Interviewer: The starting design is an antibody Fv against an antibiotic biosynthesis monooxygenase from Pseudomonadota.

Target: MIAVIATITLREHSRDAFLQRMKQLVPLVLEEEGCIEYGPYIDIDAPAGKFDQDANSVIMIERWESEAHLQAHSVAAHMQAYRQDVACWVVSVSLRVLEQA

Starting Fv: VH: EVQLQESGPSLVKPSQTLSLTCSVTGDSVTSRAWSWIRKFPGNKLEYMGYITRFGQTLYHPSLKSRISITRDTSKNQYYLQLNSVTTEDTATYYCASSQGRVWGAGTTVTVSS VL: DIVLTQSPATLSVTPGDSVSLSCRASQSISELLHWYQQKSHESPRLLIKYATTLLSGIPSRFSGSGSGTDFTLSINSVETEDFGMYFCQQAYQLPKTFGGGTKLEIK

Predicted starting complex, target first:
Amino acid sequence: MIAVIATITLREHSRDAFLQRMKQLVPLVLEEEGCIEYGPYIDIDAPAGKFDQDANSVIMIERWESEAHLQAHSVAAHMQAYRQDVACWVVSVSLRVLEQA
Amino acid sequence: EVQLQESGPSLVKPSQTLSLTCSVTGDSVTSRAWSWIRKFPGNKLEYMGYITRFGQTLYHPSLKSRISITRDTSKNQYYLQLNSVTTEDTATYYCASSQGRVWGAGTTVTVSS
Amino acid sequence: DIVLTQSPATLSVTPGDSVSLSCRASQSISELLHWYQQKSHESPRLLIKYATTLLSGIPSRFSGSGSGTDFTLSINSVETEDFGMYFCQQAYQLPKTFGGGTKLEIK
């Protein structure tokens, strides 16, 4: 089992549109072989300065049975379609692939 | 080899609840997402919904108020419950893996008085 | 909901003919279209995933093409076991939807 944290940095004013497209993607990913957990998160509403916050980011929290399943996910057709559809909103993606300590 | 088999009544009266079972062999019911699809007279197929590996359910919007998909990991089965049926629910019901690679043989359910 | 329109509704052919079945989507679905075959008294069988990828065990006379809104299933030299119903299905967004089917029948 592996965990994935993807930090998606978005262009200003693009996050709502990105999240709408993500709502269509998530169910398709949850059907994939080896997908344990997959979903987008945004910062909670909290007092100024208490936590780091970025109004232009979305964090993906994922769990996969194996690195091989994650690799198959990365080339899946619905991922390719998603990347094309969101390209105009995404500035960068930072990906960390993690094992349990 | 993964195999799916539907079971349940072939006749249900209007206003009753249709309950079907899908028995999974050759794989765990928690290893992938599993779906229910039905085929109406006249060859129209409808994707009814599915249950994920987490036990989350996703339903066709037109059925959302009356459908339930559940599972029992100890029996390696998942279930369809469709409430308040009418004659328009007469169909052949299939269980399938959500990506369509494995299908059950189907069970025909008639809703009639 | 994404509507898939299949044409023709019925296609009558002689074994050995080559045929093309059309599926048109009401909006772009990229390449996220699947083709199923269903013969009498059988469950659907997945033939082609993602518009063009032939599943293992499916004869090479089957092929798929298209992207966006227009998709084609082609059968080169139809054999007697190919007669039956053919459905397209989109997996771009929920709810997943099927086309109305094309019946391939012997002339």

With each chain numbered sequentially, how does the antibody sit?

Designer: It centres on a target helix. Heavy-chain Tyr50 hydrogen-bonds to the backbone of target Pro27, and light-chain Lys96 forms a salt bridge with target Glu31. Heavy-chain CDR2 reaches target Ile36 and Glu65, while light-chain Leu32 rests against target Ala77 and His78. All structures and binding outcomes here are computed, not measured.

Interviewer: The first mutant takes light-chain glutamine 93 to glutamate and lysine 96 to arginine. The originals contact target Gln24 and Glu31, respectively. What happens?

Designer: The pair is predicted to be deleterious, so the starting design remains the incumbent. No reliable pose emerges, and neither replacement can be blamed alone.

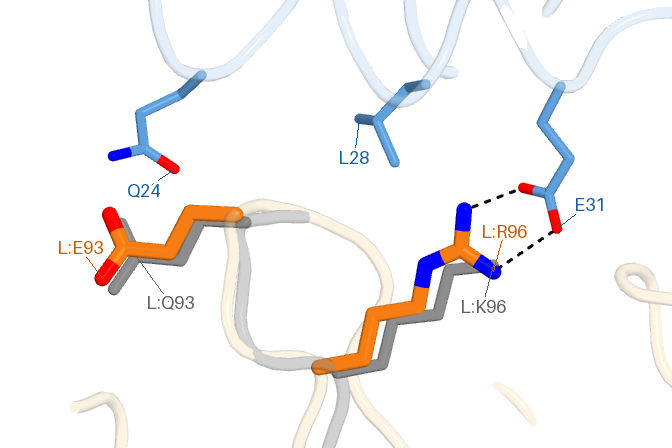
Light-chain glutamine 93 to glutamate and lysine 96 to arginine, with old side chains gray, new ones orange, and target Gln24, Leu28 and Glu31 blue. Here and below, any dashes link polar atoms that lie close in one sampled model; some don't hold up in repeat predictions, and the text doesn't count them.

Interviewer: What about light-chain leucine 94 to methionine? The leucine lies against target Pro27, and its backbone hydrogen-bonds to target Gln24.

Designer: This is predicted to be beneficial and is kept. Methionine still meets Pro27, although the Gln24 bond goes, as do heavy-chain contacts from Arg53 to target Cys35 and from Gln99 to target Glu31. The flexible side chain may fit better, but the contacts do not explain the gain.

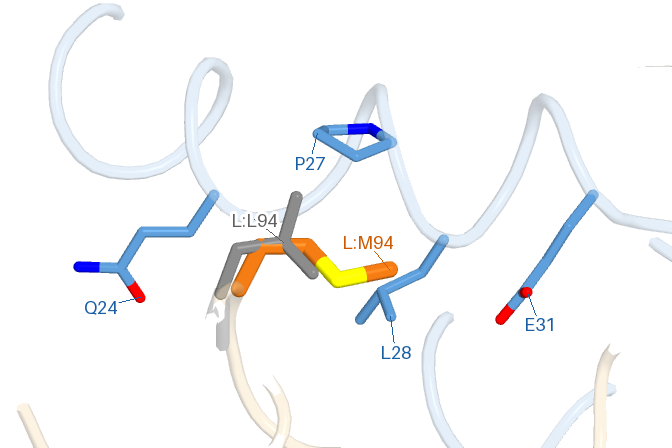
Light-chain leucine 94 to methionine, near target Gln24 and Pro27.

Interviewer: In the same loop, light-chain Ala91 grazes target Leu28. How does alanine 91 to valine fare?

Designer: It is predicted to be beneficial and joins the incumbent. Valine also only brushes Leu28, so perhaps its extra bulk steadies the loop.

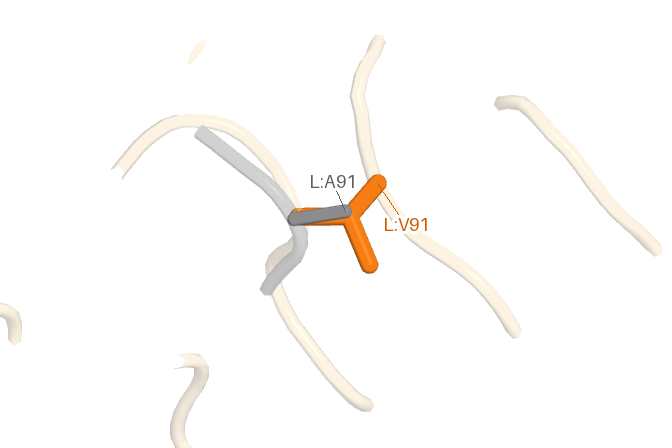
Light-chain alanine 91 to valine, with no target residue close enough to show.

Interviewer: And heavy-chain glutamine 99 to histidine, in CDR3, where glutamine skims target Glu31?

Designer: The prediction is neutral, so glutamine stays. Histidine sits more fully against Glu31, showing that added contact need not bring a gain.

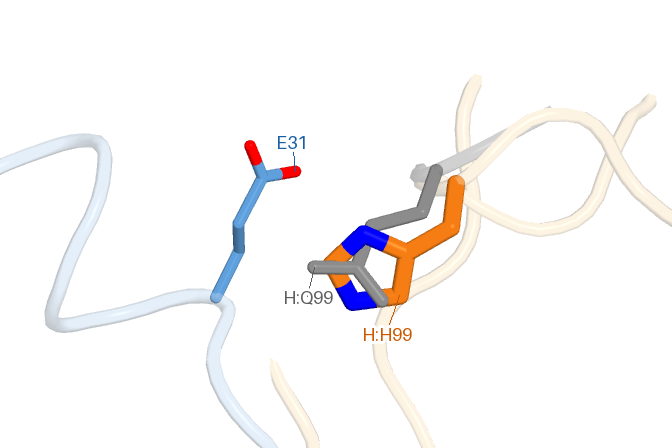
Heavy-chain glutamine 99 to histidine, beside target Glu31.

Interviewer: Heavy-chain Phe54 leans on target Ile36, and light-chain Tyr92 hydrogen-bonds to target Asp85. What of phenylalanine 54 to threonine together with tyrosine 92 to glutamate?

Designer: That mutant is predicted to be strongly deleterious and is dropped. It has no dependable pose. Glutamate might repel Asp85, but its effect cannot be separated from threonine's.

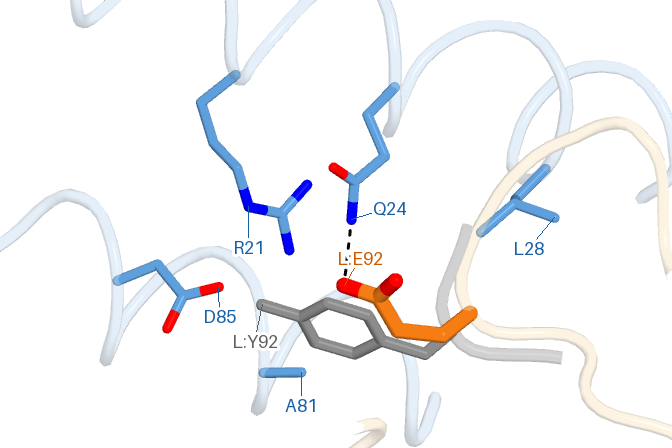
Light-chain tyrosine 92 to glutamate, near target Arg21, Gln24 and Asp85.

Interviewer: Next is heavy-chain tyrosine 50 to glycine. Besides bonding to the target backbone, this tyrosine covers target Pro27 and Glu31.

Designer: It is predicted to be deleterious, and tyrosine stays. Glycine makes no lasting contact, and heavy-chain Ser98 loses its hydrogen bond to Glu31, although heavy-chain Gln99 gains one to that residue's backbone. Removing the ring probably leaves the helix less supported.

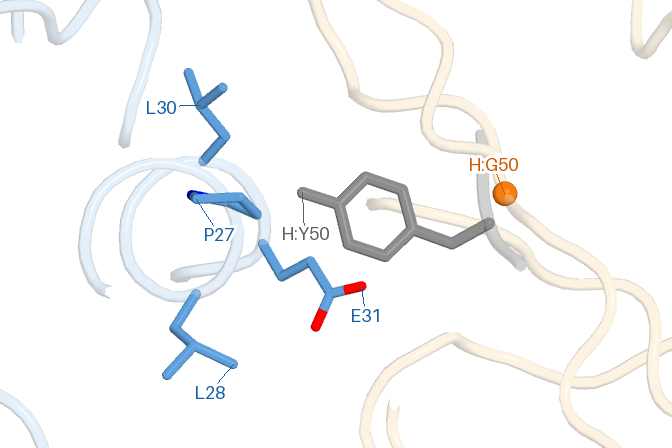
Heavy-chain tyrosine 50 to glycine, near target Pro27 and Glu31.

Interviewer: What does light-chain tyrosine 92 to phenylalanine do, given the tyrosine's bond to target Asp85?

Designer: It is predicted to be neutral and is not adopted. The Asp85 bond goes with the hydroxyl, but phenylalanine rests on target Gln24 and bonds to it through its own backbone, which may compensate.

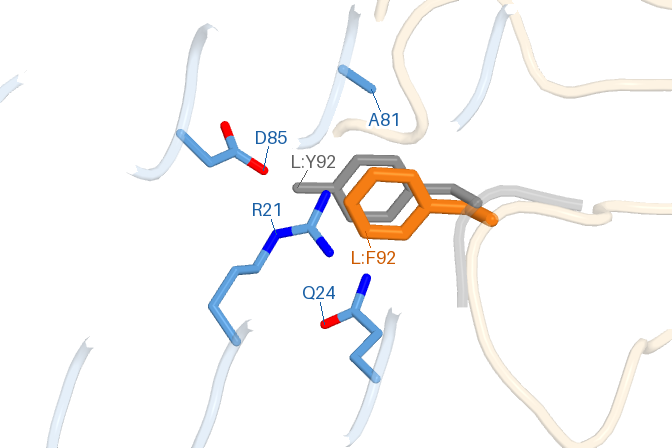
Light-chain tyrosine 92 to phenylalanine, near target Gln24 and Asp85.

Interviewer: Another mutant combines heavy-chain arginine 53 to asparagine with light-chain glutamate 31 to asparagine. The arginine forms a salt bridge with target Glu65, while the glutamate has no persistent partner.

Designer: Together they are predicted to be beneficial, and both carry forward. Heavy-chain Asn53 hydrogen-bonds to Glu65, and light-chain Asn31 grazes target Ala77. Heavy-chain Arg32 gains a salt bridge to target Glu33, heavy-chain Gln56 meets target Leu30, and the light-chain Tyr92 backbone bonds to target Gln24. The interface seems to resettle, with neither replacement separately creditable.

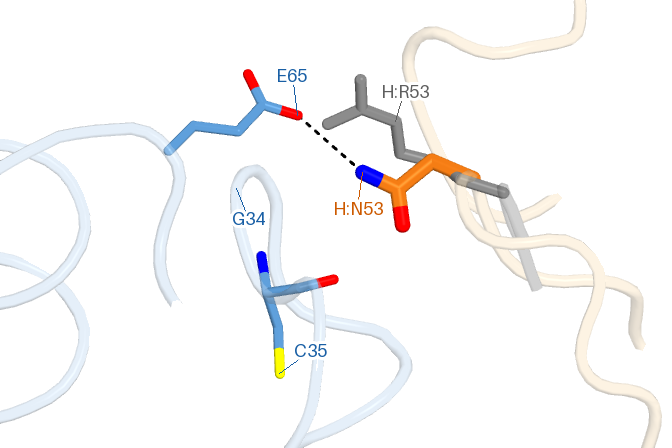
Heavy-chain arginine 53 to asparagine, near target Gly34, Cys35 and Glu65.

Interviewer: Light-chain tyrosine 92 to phenylalanine comes up on this incumbent too. The tyrosine now engages both Gln24 and Asp85 of the target. What is the result?

Designer: Here it is predicted to be strongly deleterious, with no trustworthy pose, so tyrosine remains. Possibly, with the Gln24 contacts already present, nothing offsets the lost hydroxyl. A replacement's effect can depend on its background.

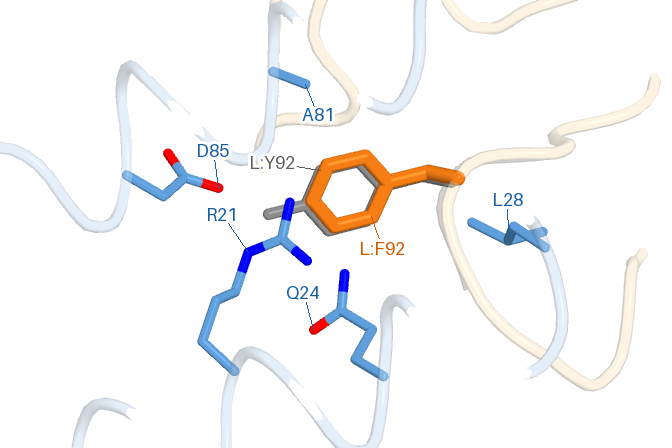
Light-chain tyrosine 92 to phenylalanine, overlaid on the earlier design's pose near target Gln24 and Asp85.

Interviewer: How about heavy-chain phenylalanine 54 to tyrosine, where the ring touches target Ile36?

Designer: This mutant is predicted to be beneficial and becomes the incumbent. Tyrosine contacts target Cys35, Ile36 and Glu65 and hydrogen-bonds to Glu65, which may help. Light-chain Tyr92 also reaches target Arg21, and light-chain Gln93 bonds to target Gln24. In exchange, heavy-chain Arg32, Asn53 and Gln56 lose their recently gained contacts.

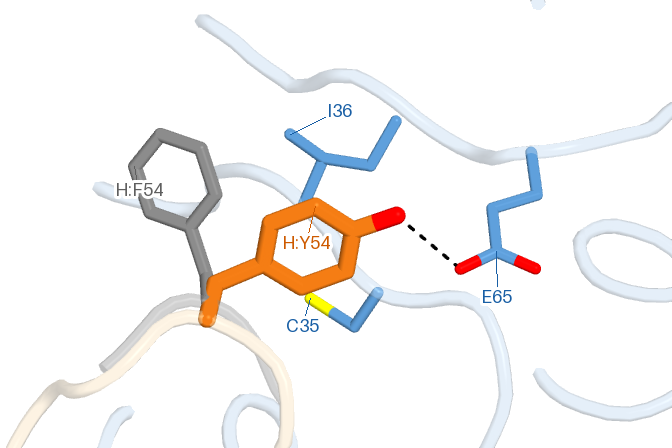
Heavy-chain phenylalanine 54 to tyrosine, near target Cys35, Ile36 and Glu65.

Interviewer: And light-chain asparagine 31 to serine, at that faint contact with target Ala77?

Designer: It is predicted to be neutral, leaving asparagine in place. Serine has no stable contact, while heavy-chain Arg32 regains its bridge to target Glu33. This light-chain position seems peripheral.

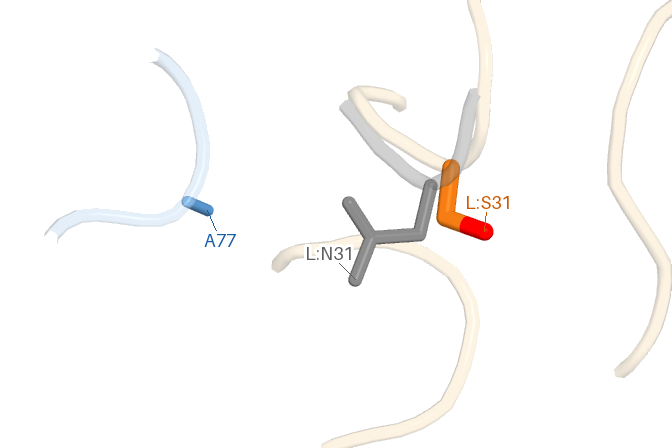
Light-chain asparagine 31 to serine, beside target Ala77.

Interviewer: Heavy-chain Thr52 sits against target Leu30. What comes of threonine 52 to valine?

Designer: Another neutral prediction, and threonine stays. The similarly shaped valine keeps the contact, suggesting that the hydroxyl matters little.

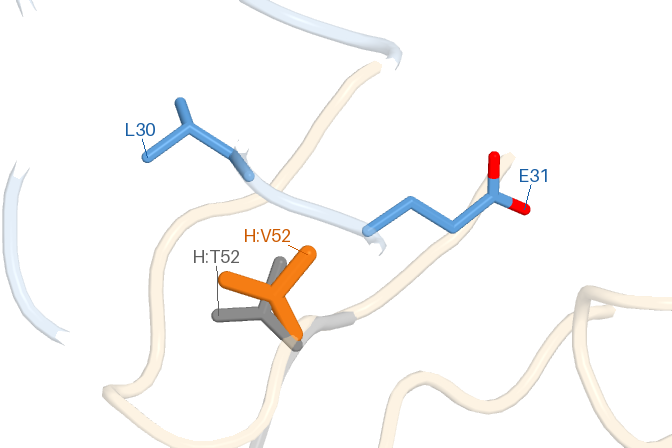
Heavy-chain threonine 52 to valine, near target Leu30 and Glu31.

Interviewer: Then light-chain leucine 32 to valine, in CDR1. The leucine now lies against target Ala77, His78 and Ala81.

Designer: That is predicted to be strongly deleterious and is discarded. Valine only skims the two alanines, although heavy-chain Asn53 recovers its bond to target Glu65. The shorter side chain probably fits this helix poorly.

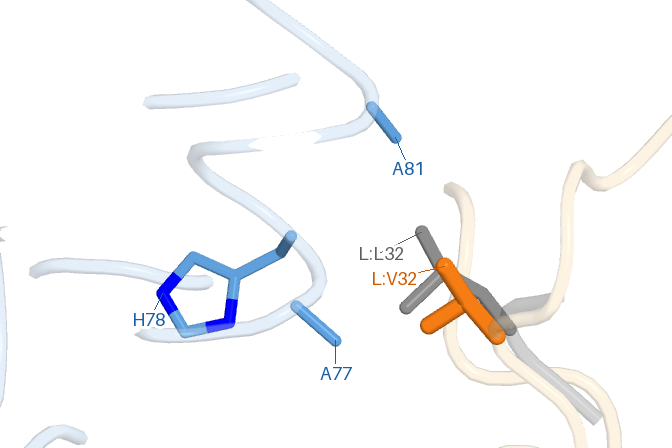
Light-chain leucine 32 to valine, near target Ala77, His78 and Ala81.

Interviewer: And light-chain leucine 32 to isoleucine, from those same contacts?

Designer: It too is predicted to be strongly deleterious, so leucine stays. Isoleucine retains target Ala77 and His78 but loses Ala81, and light-chain Tyr92 leaves target Arg21. Both valine and isoleucine branch next to the backbone, so leucine's shape probably matters beyond its hydrophobicity.

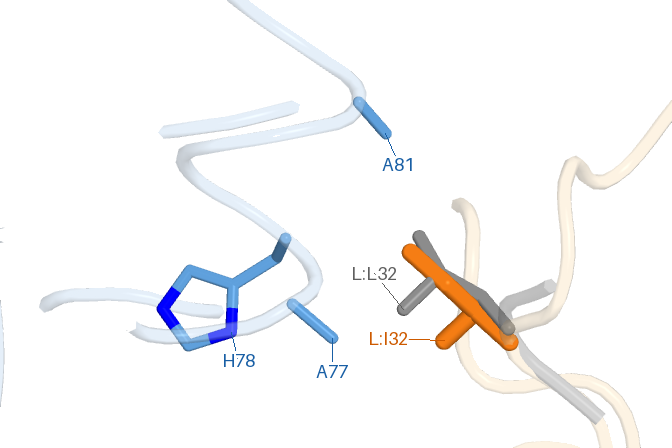
Light-chain leucine 32 to isoleucine, near target Ala77, His78 and Ala81.

Interviewer: Consider heavy-chain tyrosine 54 to leucine with glutamine 56 to isoleucine. The tyrosine contacts target Cys35, Ile36 and Glu65, and the glutamine brushes target Leu30 and Ile36.

Designer: The combination is predicted to be deleterious, and the incumbent stands. Leucine keeps only Ile36, isoleucine settles on Leu30, and heavy-chain Arg32 bridges to target Glu33. Either replacement could be responsible.

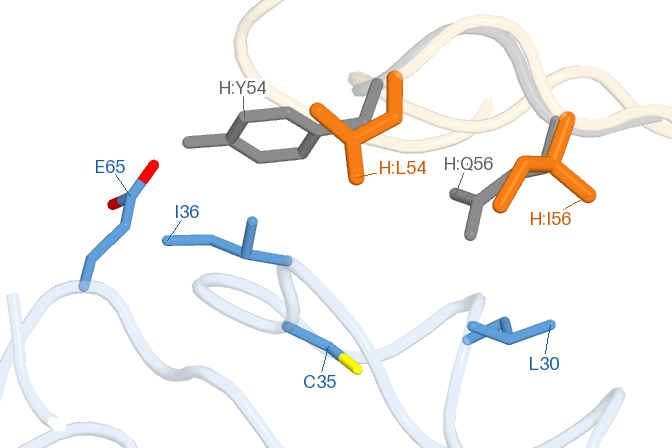
Heavy-chain tyrosine 54 to leucine and glutamine 56 to isoleucine, near target Leu30, Ile36 and Glu65.

Interviewer: Starting from the same tyrosine contacts, what about heavy-chain tyrosine 54 to valine?

Designer: It is predicted to be beneficial and is kept. Valine touches only target Ile36, but heavy-chain Arg32 lies against target Glu33 in a salt bridge, and heavy-chain Asn53 bonds to the backbone of target Cys35. Light-chain Tyr92 loses target Arg21. A compact side chain may let its neighbours engage, outweighing tyrosine's own contacts.

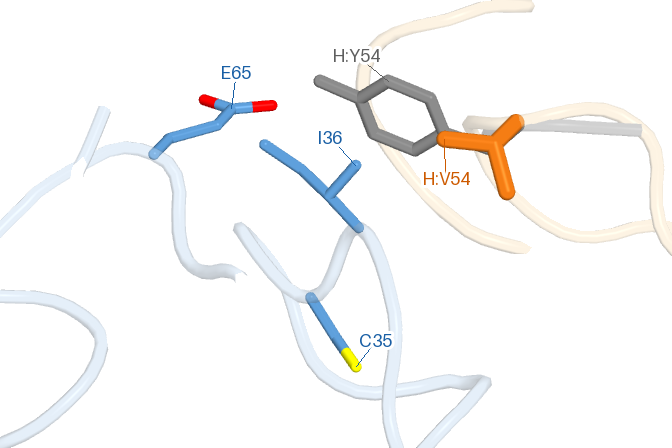
Heavy-chain tyrosine 54 to valine, near target Cys35, Ile36 and Glu65.

Interviewer: Which design comes out best overall?

Designer: That mutant, carrying heavy-chain Asn53 and Val54 with light-chain Asn31, Val91 and Met94. It is predicted to be far better than the start, with a confidently modelled interface.

Final Fv: VH: EVQLQESGPSLVKPSQTLSLTCSVTGDSVTSRAWSWIRKFPGNKLEYMGYITNVGQTLYHPSLKSRISITRDTSKNQYYLQLNSVTTEDTATYYCASSQGRVWGAGTTVTVSS VL: DIVLTQSPATLSVTPGDSVSLSCRASQSISNLLHWYQQKSHESPRLLIKYATTLLSGIPSRFSGSGSGTDFTLSINSVETEDFGMYFCQQVYQMPKTFGGGTKLEIK

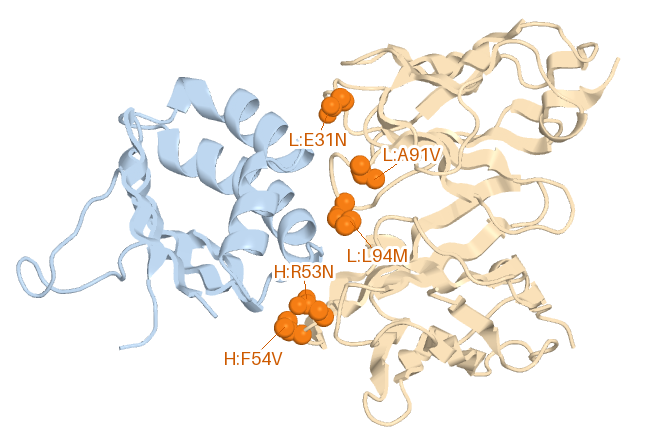
The final complex, with the target pale blue, the antibody pale orange and side chains that differ from the start as orange spheres.

Interviewer: So what does this target want from a binder?

Designer: Around target Pro27 and Glu31, the predictions favor an aromatic hydrogen-bond donor, heavy-chain Tyr50, and a flexible hydrophobe, light-chain Met94, with light-chain Val91 nearby. Light-chain Lys96 supplies a positive charge, though it is never varied alone. They also favor light-chain Leu32 against target Ala77 and His78, and light-chain Tyr92 with its hydroxyl toward target Asp85.

Near target Ile36, they prefer compact heavy-chain Val54, alongside polar Asn53 and positive Arg32 on that chain. Heavy-chain positions 52 and 99 and light-chain position 31 tolerate the modest replacements tried singly. The predictions argue against glycine at heavy-chain 50, valine or isoleucine at light-chain 32, and assuming that the light-chain Tyr92 hydroxyl is dispensable because one background tolerates its loss.